Substitutions in an antibody Fv against an MliC family protein

The target is an MliC family protein from Terasakiella sp., whose sequence here may be one domain of the whole: MFKLHKHLFIVSLTLLSGACAMAQSNLTSYKCDDLAEISVQWQDDKALLQVGKTQKISLVHVRAASGARYANNQHEIWEHHGELRWTDKNGTVHLCKPTLP
The starting binder is an antibody Fv with a heavy and a light chain, each numbered sequentially from its own first residue: VH: EVQLQQSGAELVRPGASVKLSCTASGFGDTFEFMHWVKQRPEQGLEWIGRIYPKHGIKRYAPKFQDKATITADTSSNTAYLQLSSLTSEDTAVYYCTREDDDIADAVAYWGQGTTLTVSS VL: DIQMTQTTSSLSASLGDRVTISCRASQDIFKELNWYQQKPDGTVKLLIYYNSKLYSGVPSRFSGSGSGTDYSLTISNLEQEDIATYFCQQYFSGLLTFGGGTKVEIK
Everything below, the structures as well as the effects on binding, is computed; none of it has been measured.

The first candidate carries heavy A104Y, in the third heavy-chain loop (CDR-H3). In the starting binder, which is the current lead, heavy A104 makes only slight contact with the target's R69. If A104Y were made, binding of this binder to the target would probably be almost untouched, so the starting binder stays in the lead. The tyrosine does reach more of the target, lying against A65 and W78, but the salt bridge between heavy D101 and the target's R63 disappears from the model. The gain and the loss may offset each other.

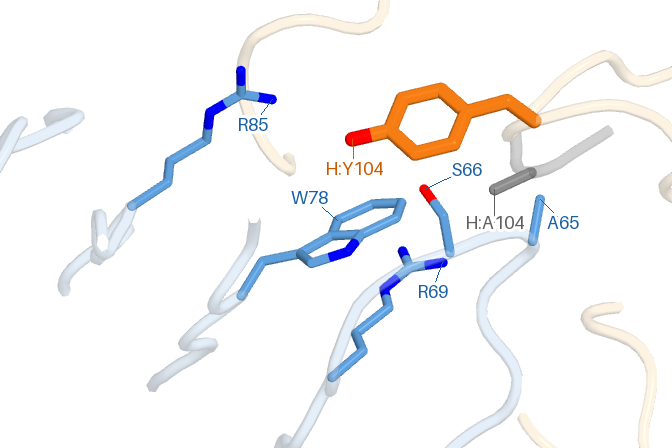
Heavy A104Y, with the old side chain in gray, the new one in orange, and target residues including A65, R69 and W78 in blue. These views use one predicted model apiece and draw its polar contacts as dashes; the text counts only contacts that most of the models share.

The next candidate joins two substitutions, heavy R59S and light E32H. Heavy R59, in CDR-H2, lies against the target's Q74, and its side chain hydrogen-bonds to the backbone of Q74 and D88. Light E32, in CDR-L1, forms a salt bridge with the target's R85. The predicted grip of the R59S/E32H variant on the target loosens, and the starting binder remains the current lead. Heavy S59 is left with a faint contact to N73, while light H32 keeps a hydrogen bond to R85 but not the salt bridge. Serine is probably too short to replace the arginine's contacts, though the pair cannot be separated and the heavy D101 salt bridge to R63 is lost as well.

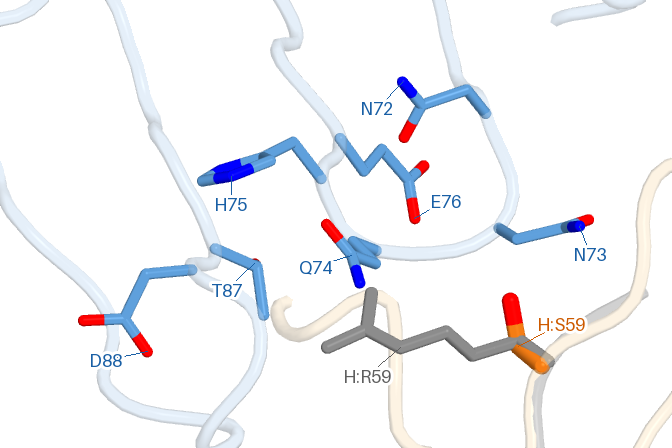
Heavy R59S beside target residues N73, Q74 and D88.

Light L95K changes a single residue in CDR-L3. Light L95 is a nonpolar side chain resting against the target's G91. The L95K variant of this binder is predicted to be a far weaker binder than the current lead, which is unchanged. The model no longer places light K95 against the target with any confidence, so there are no new contacts to interpret. A plausible reason is that a charged lysine is a poor substitute for a nonpolar side chain at this contact.

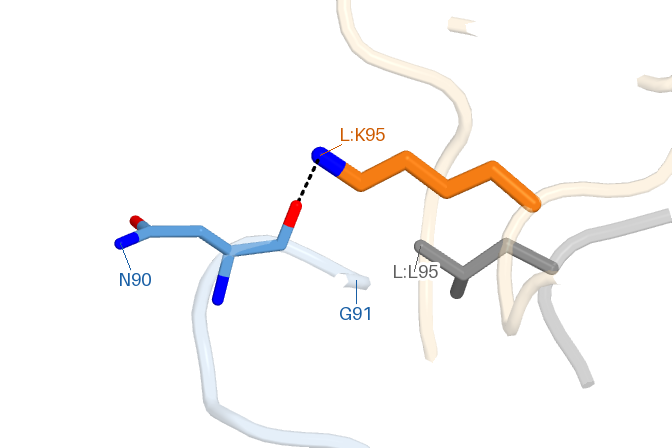
Light L95K beside target residues N90 and G91.

Heavy D101Q and light S93Y come together in the next candidate. Heavy D101, in CDR-H3, meets the target's R63 twice, with a hydrogen bond from its backbone and a salt bridge from its side chain. Light S93, in CDR-L3, hydrogen-bonds through its backbone to T87. The likely effect of D101Q/S93Y is that predicted binding gets weaker, and the lead does not change. Heavy Q101 keeps only the backbone bond, although heavy E99 takes up a salt bridge with R63, heavy D100 adds a backbone hydrogen bond to it, and heavy D105 bonds to the backbone of A65. Light Y93 now covers V93 and L95, where light F92 loses its contacts, and light F30 also leaves L95. The bulky tyrosine may be displacing its aromatic neighbors, but the pairing leaves this unproven.

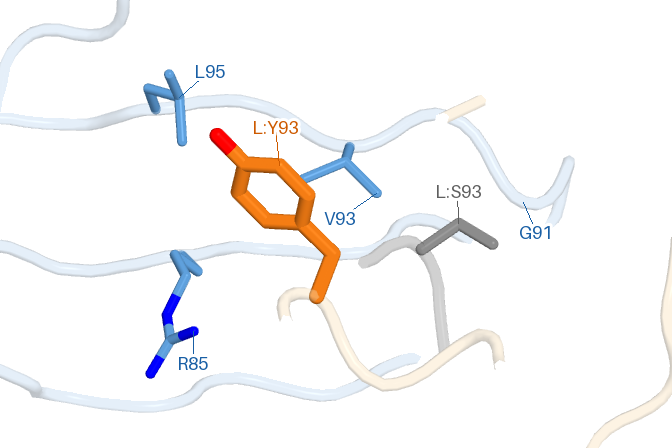
Light S93Y beside target residues R85, G91, V93 and L95.

Two adjacent CDR-H2 residues change in heavy I57V/K58T. Heavy I57 sits against the target's V60, A71 and N72, and heavy K58 hydrogen-bonds to N73 through its backbone. If I57V/K58T were made, binding of this binder to the target would probably be improved, and both substitutions are carried forward in a new current lead. Heavy V57 keeps A71 and N72 but gives up V60, and heavy T58 keeps the backbone bond to N73. Heavy D101 loses its salt bridge to R63, yet the prediction still rises. The contacts do not explain the gain, and the two substitutions cannot be credited separately.

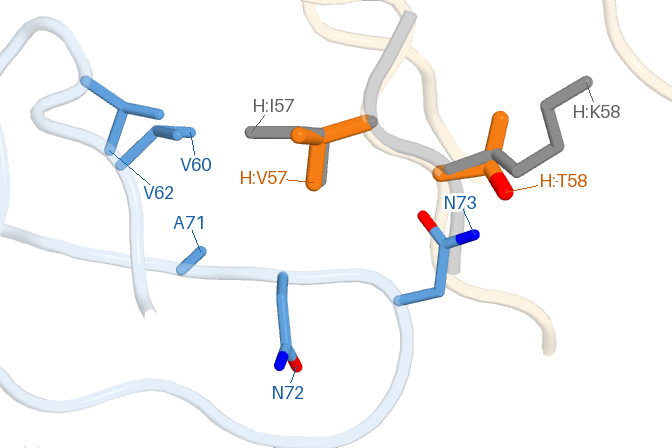
Heavy I57V and K58T beside target residues V60, A71, N72 and N73.

Light F92L tests the CDR-L3 phenylalanine alone. Light F92 lies against the target's R85, V93 and L95 and hydrogen-bonds to R85 through its backbone. The predicted grip of the F92L variant on the target loosens, so the lead stands. Light L92 keeps the backbone bond and its contacts with R85 and V93 but no longer meets L95. The smaller, non-aromatic side chain probably covers less of this nonpolar patch.

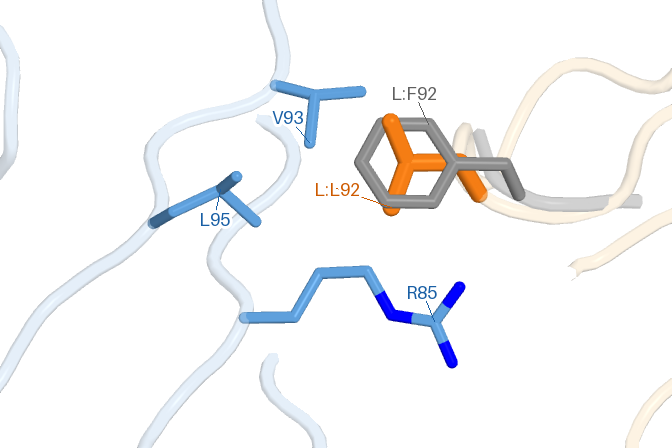
Light F92L beside target residues R85, V93 and L95.

The next candidate combines heavy R59G and heavy A104P. Heavy R59 still holds Q74 and the backbone of Q74 and D88, while heavy A104 makes only light contact with the target's A65. The R59G/A104P variant of this binder is predicted to be a far weaker binder than the current lead, which is kept. Heavy P104 gains contact with R63, A64 and A65, and heavy T58 adds a side-chain hydrogen bond to N73, but heavy G59 has no lasting contact and light F30 leaves L95. Glycine has no side chain with which to replace arginine's contacts, which may account for part of the drop; how much belongs to the proline is unknown.

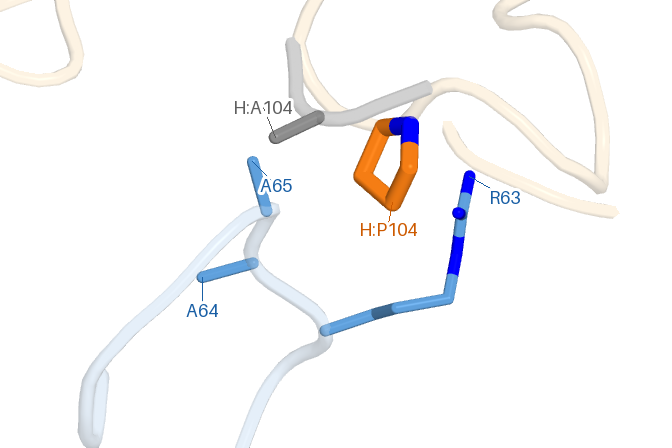
Heavy A104P beside target residues R63, A64 and A65, with the earlier binder laid onto the new pose.

Heavy D101Y returns to CDR-H3. In the current lead, heavy D101 hydrogen-bonds to the target's R63 through its backbone. The likely effect of D101Y is that predicted binding gets neither appreciably stronger nor weaker, and the lead is unchanged. Heavy Y101 trades the backbone bond for side-chain contact with R63. Heavy T30 also comes to touch R63, and heavy D105 touches A65 and bonds to its backbone. An aromatic ring can rest against an arginine, so one kind of contact may simply stand in for another.

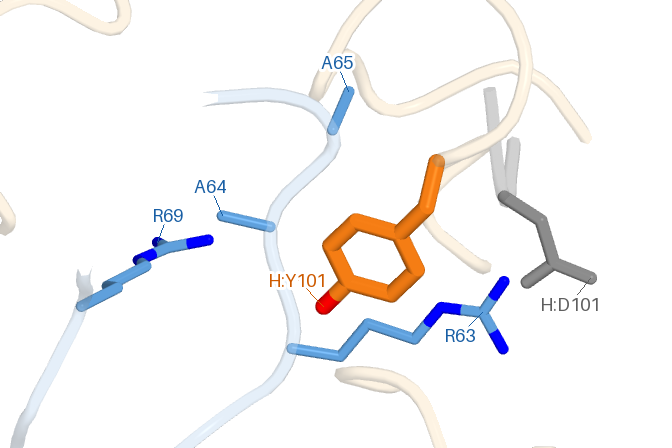
Heavy D101Y beside target residues R63, A64, A65 and R69.

Heavy A104D places an acid where the current lead has a small alanine that only grazes the target's A65. If A104D were made, binding of this binder to the target would probably be improved, and the aspartate is carried forward in a new current lead. Heavy D104 lies against A64, A65 and W78, and its side chain hydrogen-bonds to the backbone of A65 and S66. Heavy T58 also gains a side-chain hydrogen bond to N73. The likely advantage is polarity: tyrosine and proline at this position also added contacts, but neither showed these bonds to the target's backbone.

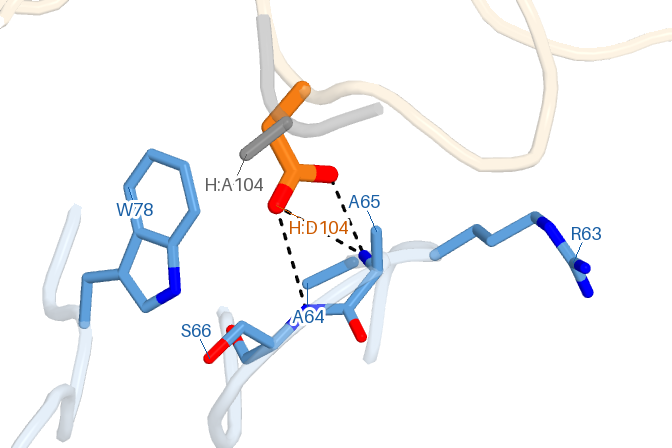
Heavy A104D beside target residues A64, A65, S66 and W78.

Heavy F33E and heavy V57H form the next candidate. Heavy F33, in CDR-H1, rests against the target's V62 and R69; heavy V57 rests against A71 and N72. The predicted grip of the F33E/V57H variant on the target loosens, and the current lead is retained. Heavy E33 forms a salt bridge with R63, and heavy H57 reaches V60 and N72 and hydrogen-bonds to N73. Heavy Y52 shifts from R63 to A71, heavy R59 touches N73, and heavy R50 loses its salt bridge to E76. One possible reason is that a charged glutamate cannot replace phenylalanine's nonpolar contact with V62, but the histidine may matter too.

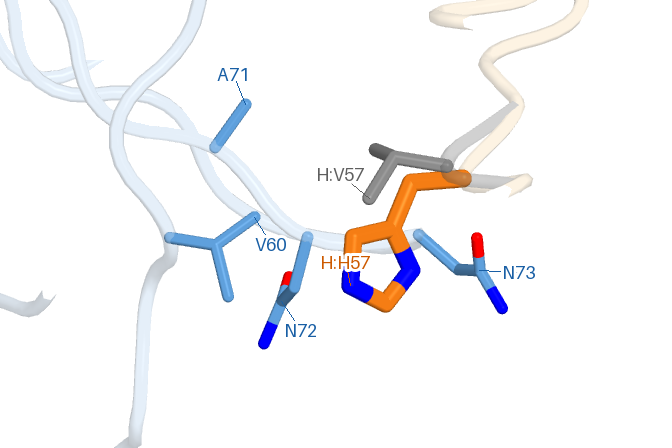
Heavy V57H beside target residues V60, A71, N72 and N73.

Heavy Y52R stands alone in CDR-H2. Heavy Y52 touches the target's V62 and R63, and its side chain hydrogen-bonds to the backbone of R63. The Y52R variant of this binder is predicted to be a far weaker binder than the current lead, which stays in place. Heavy R52 keeps V62 and bonds to the backbone of H61, but contact with R63 is gone, as is heavy H55's bond to the H61 backbone. A positive charge is probably unwelcome so near the target's own arginine.

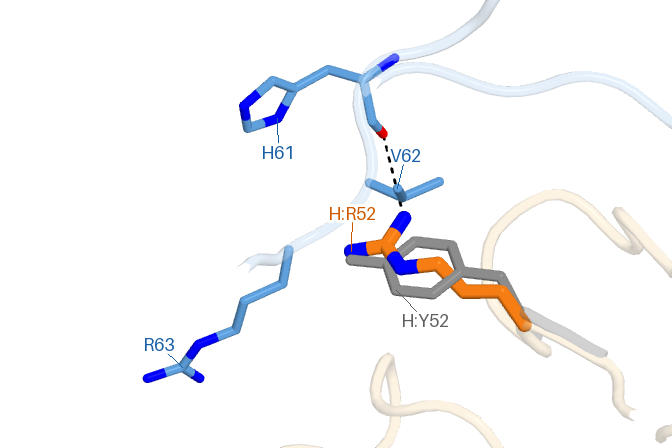
Heavy Y52R beside target residues H61, V62 and R63.

Heavy D104M is paired with light F30N. Heavy D104 makes the contacts with A64, A65 and W78 and the bonds to the backbone of A65 and S66 described above; light F30, in CDR-L1, lies against the target's L95. The likely effect of D104M/F30N is that predicted binding gets weaker, and the lead does not move. Heavy M104 keeps only W78, light N30 has a marginal contact with R85, and light S93 loses its backbone bond to T87. Nonpolar methionine cannot replace the aspartate's hydrogen bonds, a likely part of the loss, though the asparagine may share the blame.

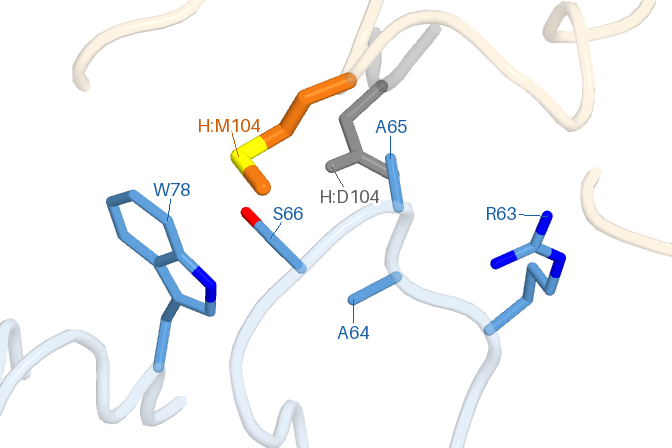
Heavy D104M beside target residues A64, A65, S66 and W78.

Heavy R59G reappears, now with light F92L. Heavy R59 still holds Q74 and the backbone of Q74 and D88, and light F92 still covers the target's R85, V93 and L95 while bonding to R85 through its backbone. If R59G/F92L were made, binding of this binder to the target would probably be compromised, and the current lead is kept. Heavy G59 has no lasting contact, and light L92 touches only R85. The bonds from heavy H55 to the H61 backbone and from light S93 to T87 vanish too. Both new residues are smaller than the old, and the lost contact probably weighs against them, in shares that cannot be told apart.

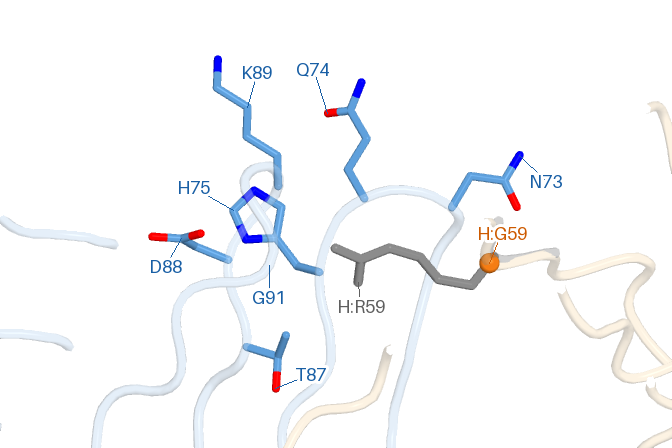
Heavy R59G beside target residues including N73, Q74, T87 and D88.

Heavy T58R and light L95H come next. Heavy T58 hydrogen-bonds to the target's N73 through both backbone and side chain, and light L95 rests against G91. The predicted grip of the T58R/L95H variant on the target neither tightens nor loosens appreciably, so neither substitution is carried forward. Heavy R58 keeps the backbone bond, and light H95 keeps G91, where light G94 adds a bond between the two backbones. Heavy R59 loses contact with Q74, and the backbone bonds of light F92 to R85 and light S93 to T87 disappear. The contacts that persist at both positions may explain the tolerance, although opposing effects could also cancel.

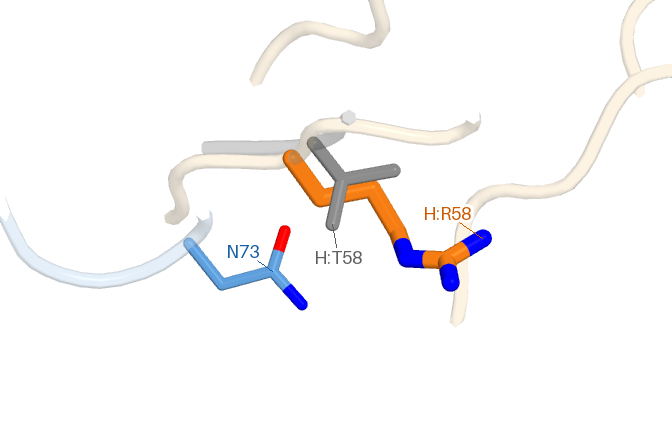
Heavy T58R beside target residue N73.

Heavy V57W is joined with light S93V. Heavy V57 touches the target's A71 and N72, and light S93 hydrogen-bonds to T87 through its backbone. The V57W/S93V variant of this binder is predicted to be a far weaker binder than the current lead, which remains. Heavy W57 actually touches more, namely V60, A71, N72 and N73, and light V93 meets the target's V93. Meanwhile, heavy Y52 loses R63, and heavy H55 loses its bond to the H61 backbone. The tryptophan's bulk may disturb its neighbors, but the valine is not ruled out as a cause.

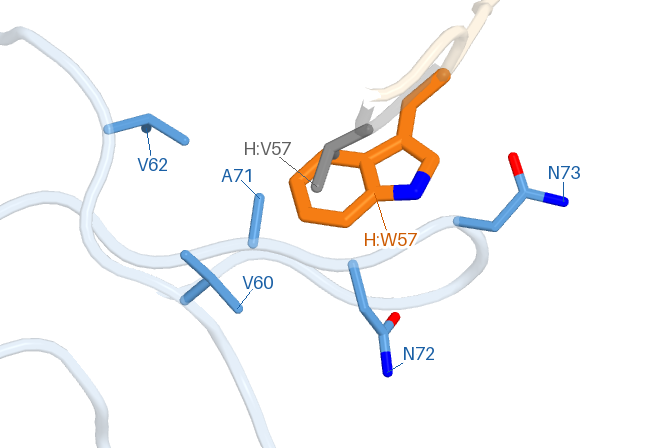
Heavy V57W beside target residues V60, A71, N72 and N73.

Heavy Y52F and heavy D101E are tried together. Heavy Y52 touches V62 and R63 and bonds to the R63 backbone through its side chain; heavy D101 has slight contact with the target's R63 and A65. The likely effect of Y52F/D101E is that predicted binding gets neither clearly stronger nor weaker, and the lead stays as it is. Heavy F52 keeps V62 and R63 without the hydrogen bond, while heavy E101 and heavy I103 each bond to R63 through their backbones. Phenylalanine preserves the aromatic ring, which may be what matters more at position 52, though the glutamate could be masking a small loss.

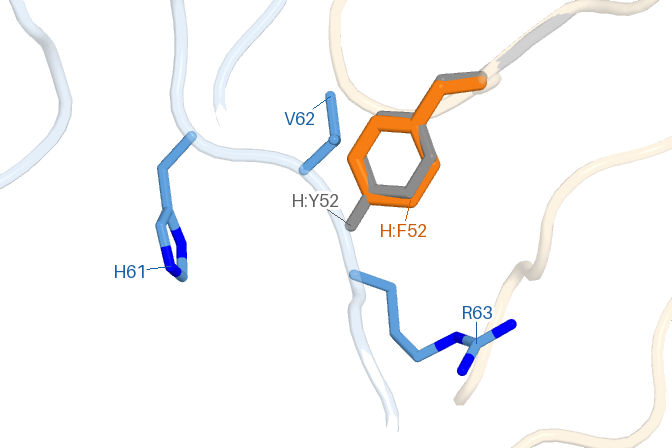
Heavy Y52F beside target residues H61, V62 and R63.

Heavy R50G and light F92Y make up the next candidate. Heavy R50, in CDR-H2, forms a salt bridge with the target's E76 despite having the like-charged R69 nearby; light F92 covers R85, V93 and L95. If R50G/F92Y were made, binding of this binder to the target would probably be compromised, and the current lead holds. Heavy G50 makes no lasting contact, and although heavy R59 takes over the salt bridge to E76, heavy F33 loses V62 and R69 and heavy Y52 loses R63. Light Y92 keeps its backbone bond, R85 and V93, but not L95. Removing arginine's charge and length is a likely cost, with the tyrosine's share unknown.

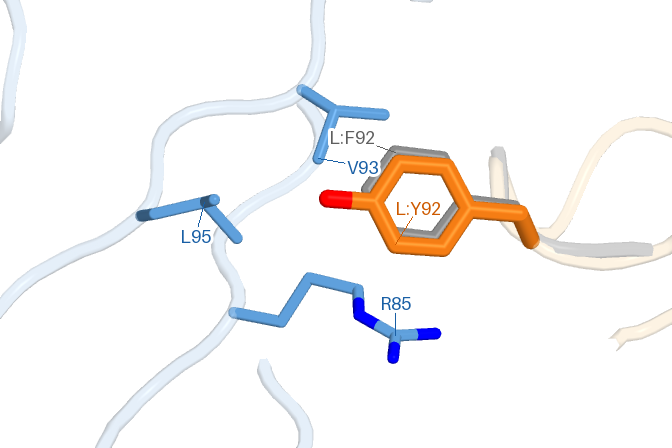
Light F92Y beside target residues R85, V93 and L95.

Heavy H55Y and light G94P are also tried as a pair. Heavy H55, in CDR-H2, rests against the target's V60 and hydrogen-bonds to the backbone of H61 through its side chain. Light G94, in CDR-L3, only brushes E76. The predicted grip of the H55Y/G94P variant on the target tightens, and both substitutions are carried forward. Heavy Y55 keeps V60 but not the bond to H61, and light P94 lies against E76 and T87. Heavy F33's contact with R69, heavy T58's side-chain bond to N73 and light S93's bond to T87 are lost. The added side-chain surface may outweigh these losses, but the pair does not show which substitution helps.

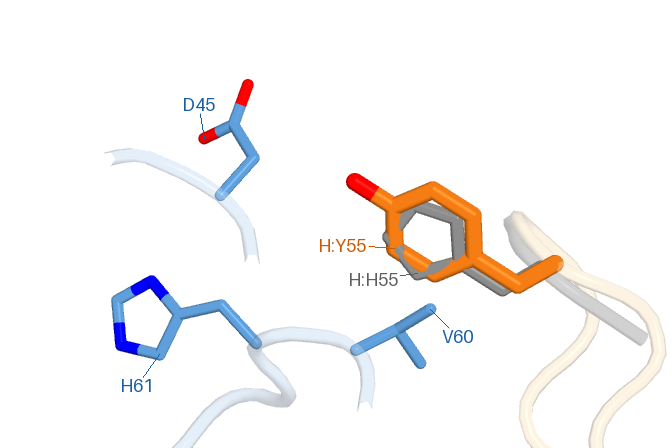
Heavy H55Y beside target residues V60 and H61.

This last lead is the best design overall, and its binding is predicted to be far stronger than that of the starting binder. It carries heavy H55Y, I57V, K58T and A104D and light G94P, and its modelled interface is a confident one. Its sequence is: VH: EVQLQQSGAELVRPGASVKLSCTASGFGDTFEFMHWVKQRPEQGLEWIGRIYPKYGVTRYAPKFQDKATITADTSSNTAYLQLSSLTSEDTAVYYCTREDDDIDDAVAYWGQGTTLTVSS VL: DIQMTQTTSSLSASLGDRVTISCRASQDIFKELNWYQQKPDGTVKLLIYYNSKLYSGVPSRFSGSGSGTDYSLTISNLEQEDIATYFCQQYFSPLLTFGGGTKVEIK

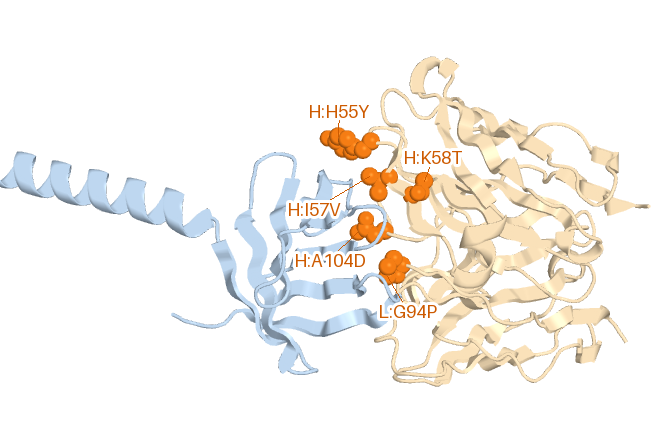
The whole final complex, with the target in pale blue, the binder in pale orange, and the side chains that differ from the start as orange spheres.

What this target wants from a binder, as far as the predictions go, is a mix of nonpolar cover and well-placed polar groups. On the light chain, they favor phenylalanine at 92, over the target's R85, V93 and L95: leucine alone weakens predicted binding, and tyrosine does no better in company with another change. Light 95, against G91, tolerates histidine in a pair but not lysine. Light F30 and E32 look worth keeping for L95 and R85, though each was replaced only alongside another residue.

On the heavy chain, the predictions favor an aromatic residue at 52, beside V62 and R63, and warn against arginine there. Position 104 favors aspartate, whose side chain can bond to the backbone of A65 and S66; more contact without those bonds does not help. Position 57 appears to suit compact valine better than histidine or tryptophan, while 58 seems permissive, since its backbone makes the steadiest bond to N73. Arginine at 59 and 50 and phenylalanine at 33 appear valuable, but the evidence comes only from paired changes. Tyrosine at 55 and proline at light 94 are favored as a pair.

Not every contact deserves protection. Heavy D101 can become tyrosine with little predicted effect, and its salt bridge to R63 comes and goes even as predictions improve. The bond from light S93 to T87 is likewise absent from the best design. The main things to avoid are a positive charge at heavy 52 or light 95, loss of the aromatic ring at light 92, and, less certainly, excess bulk at heavy 57 or the loss of arginine at heavy 59.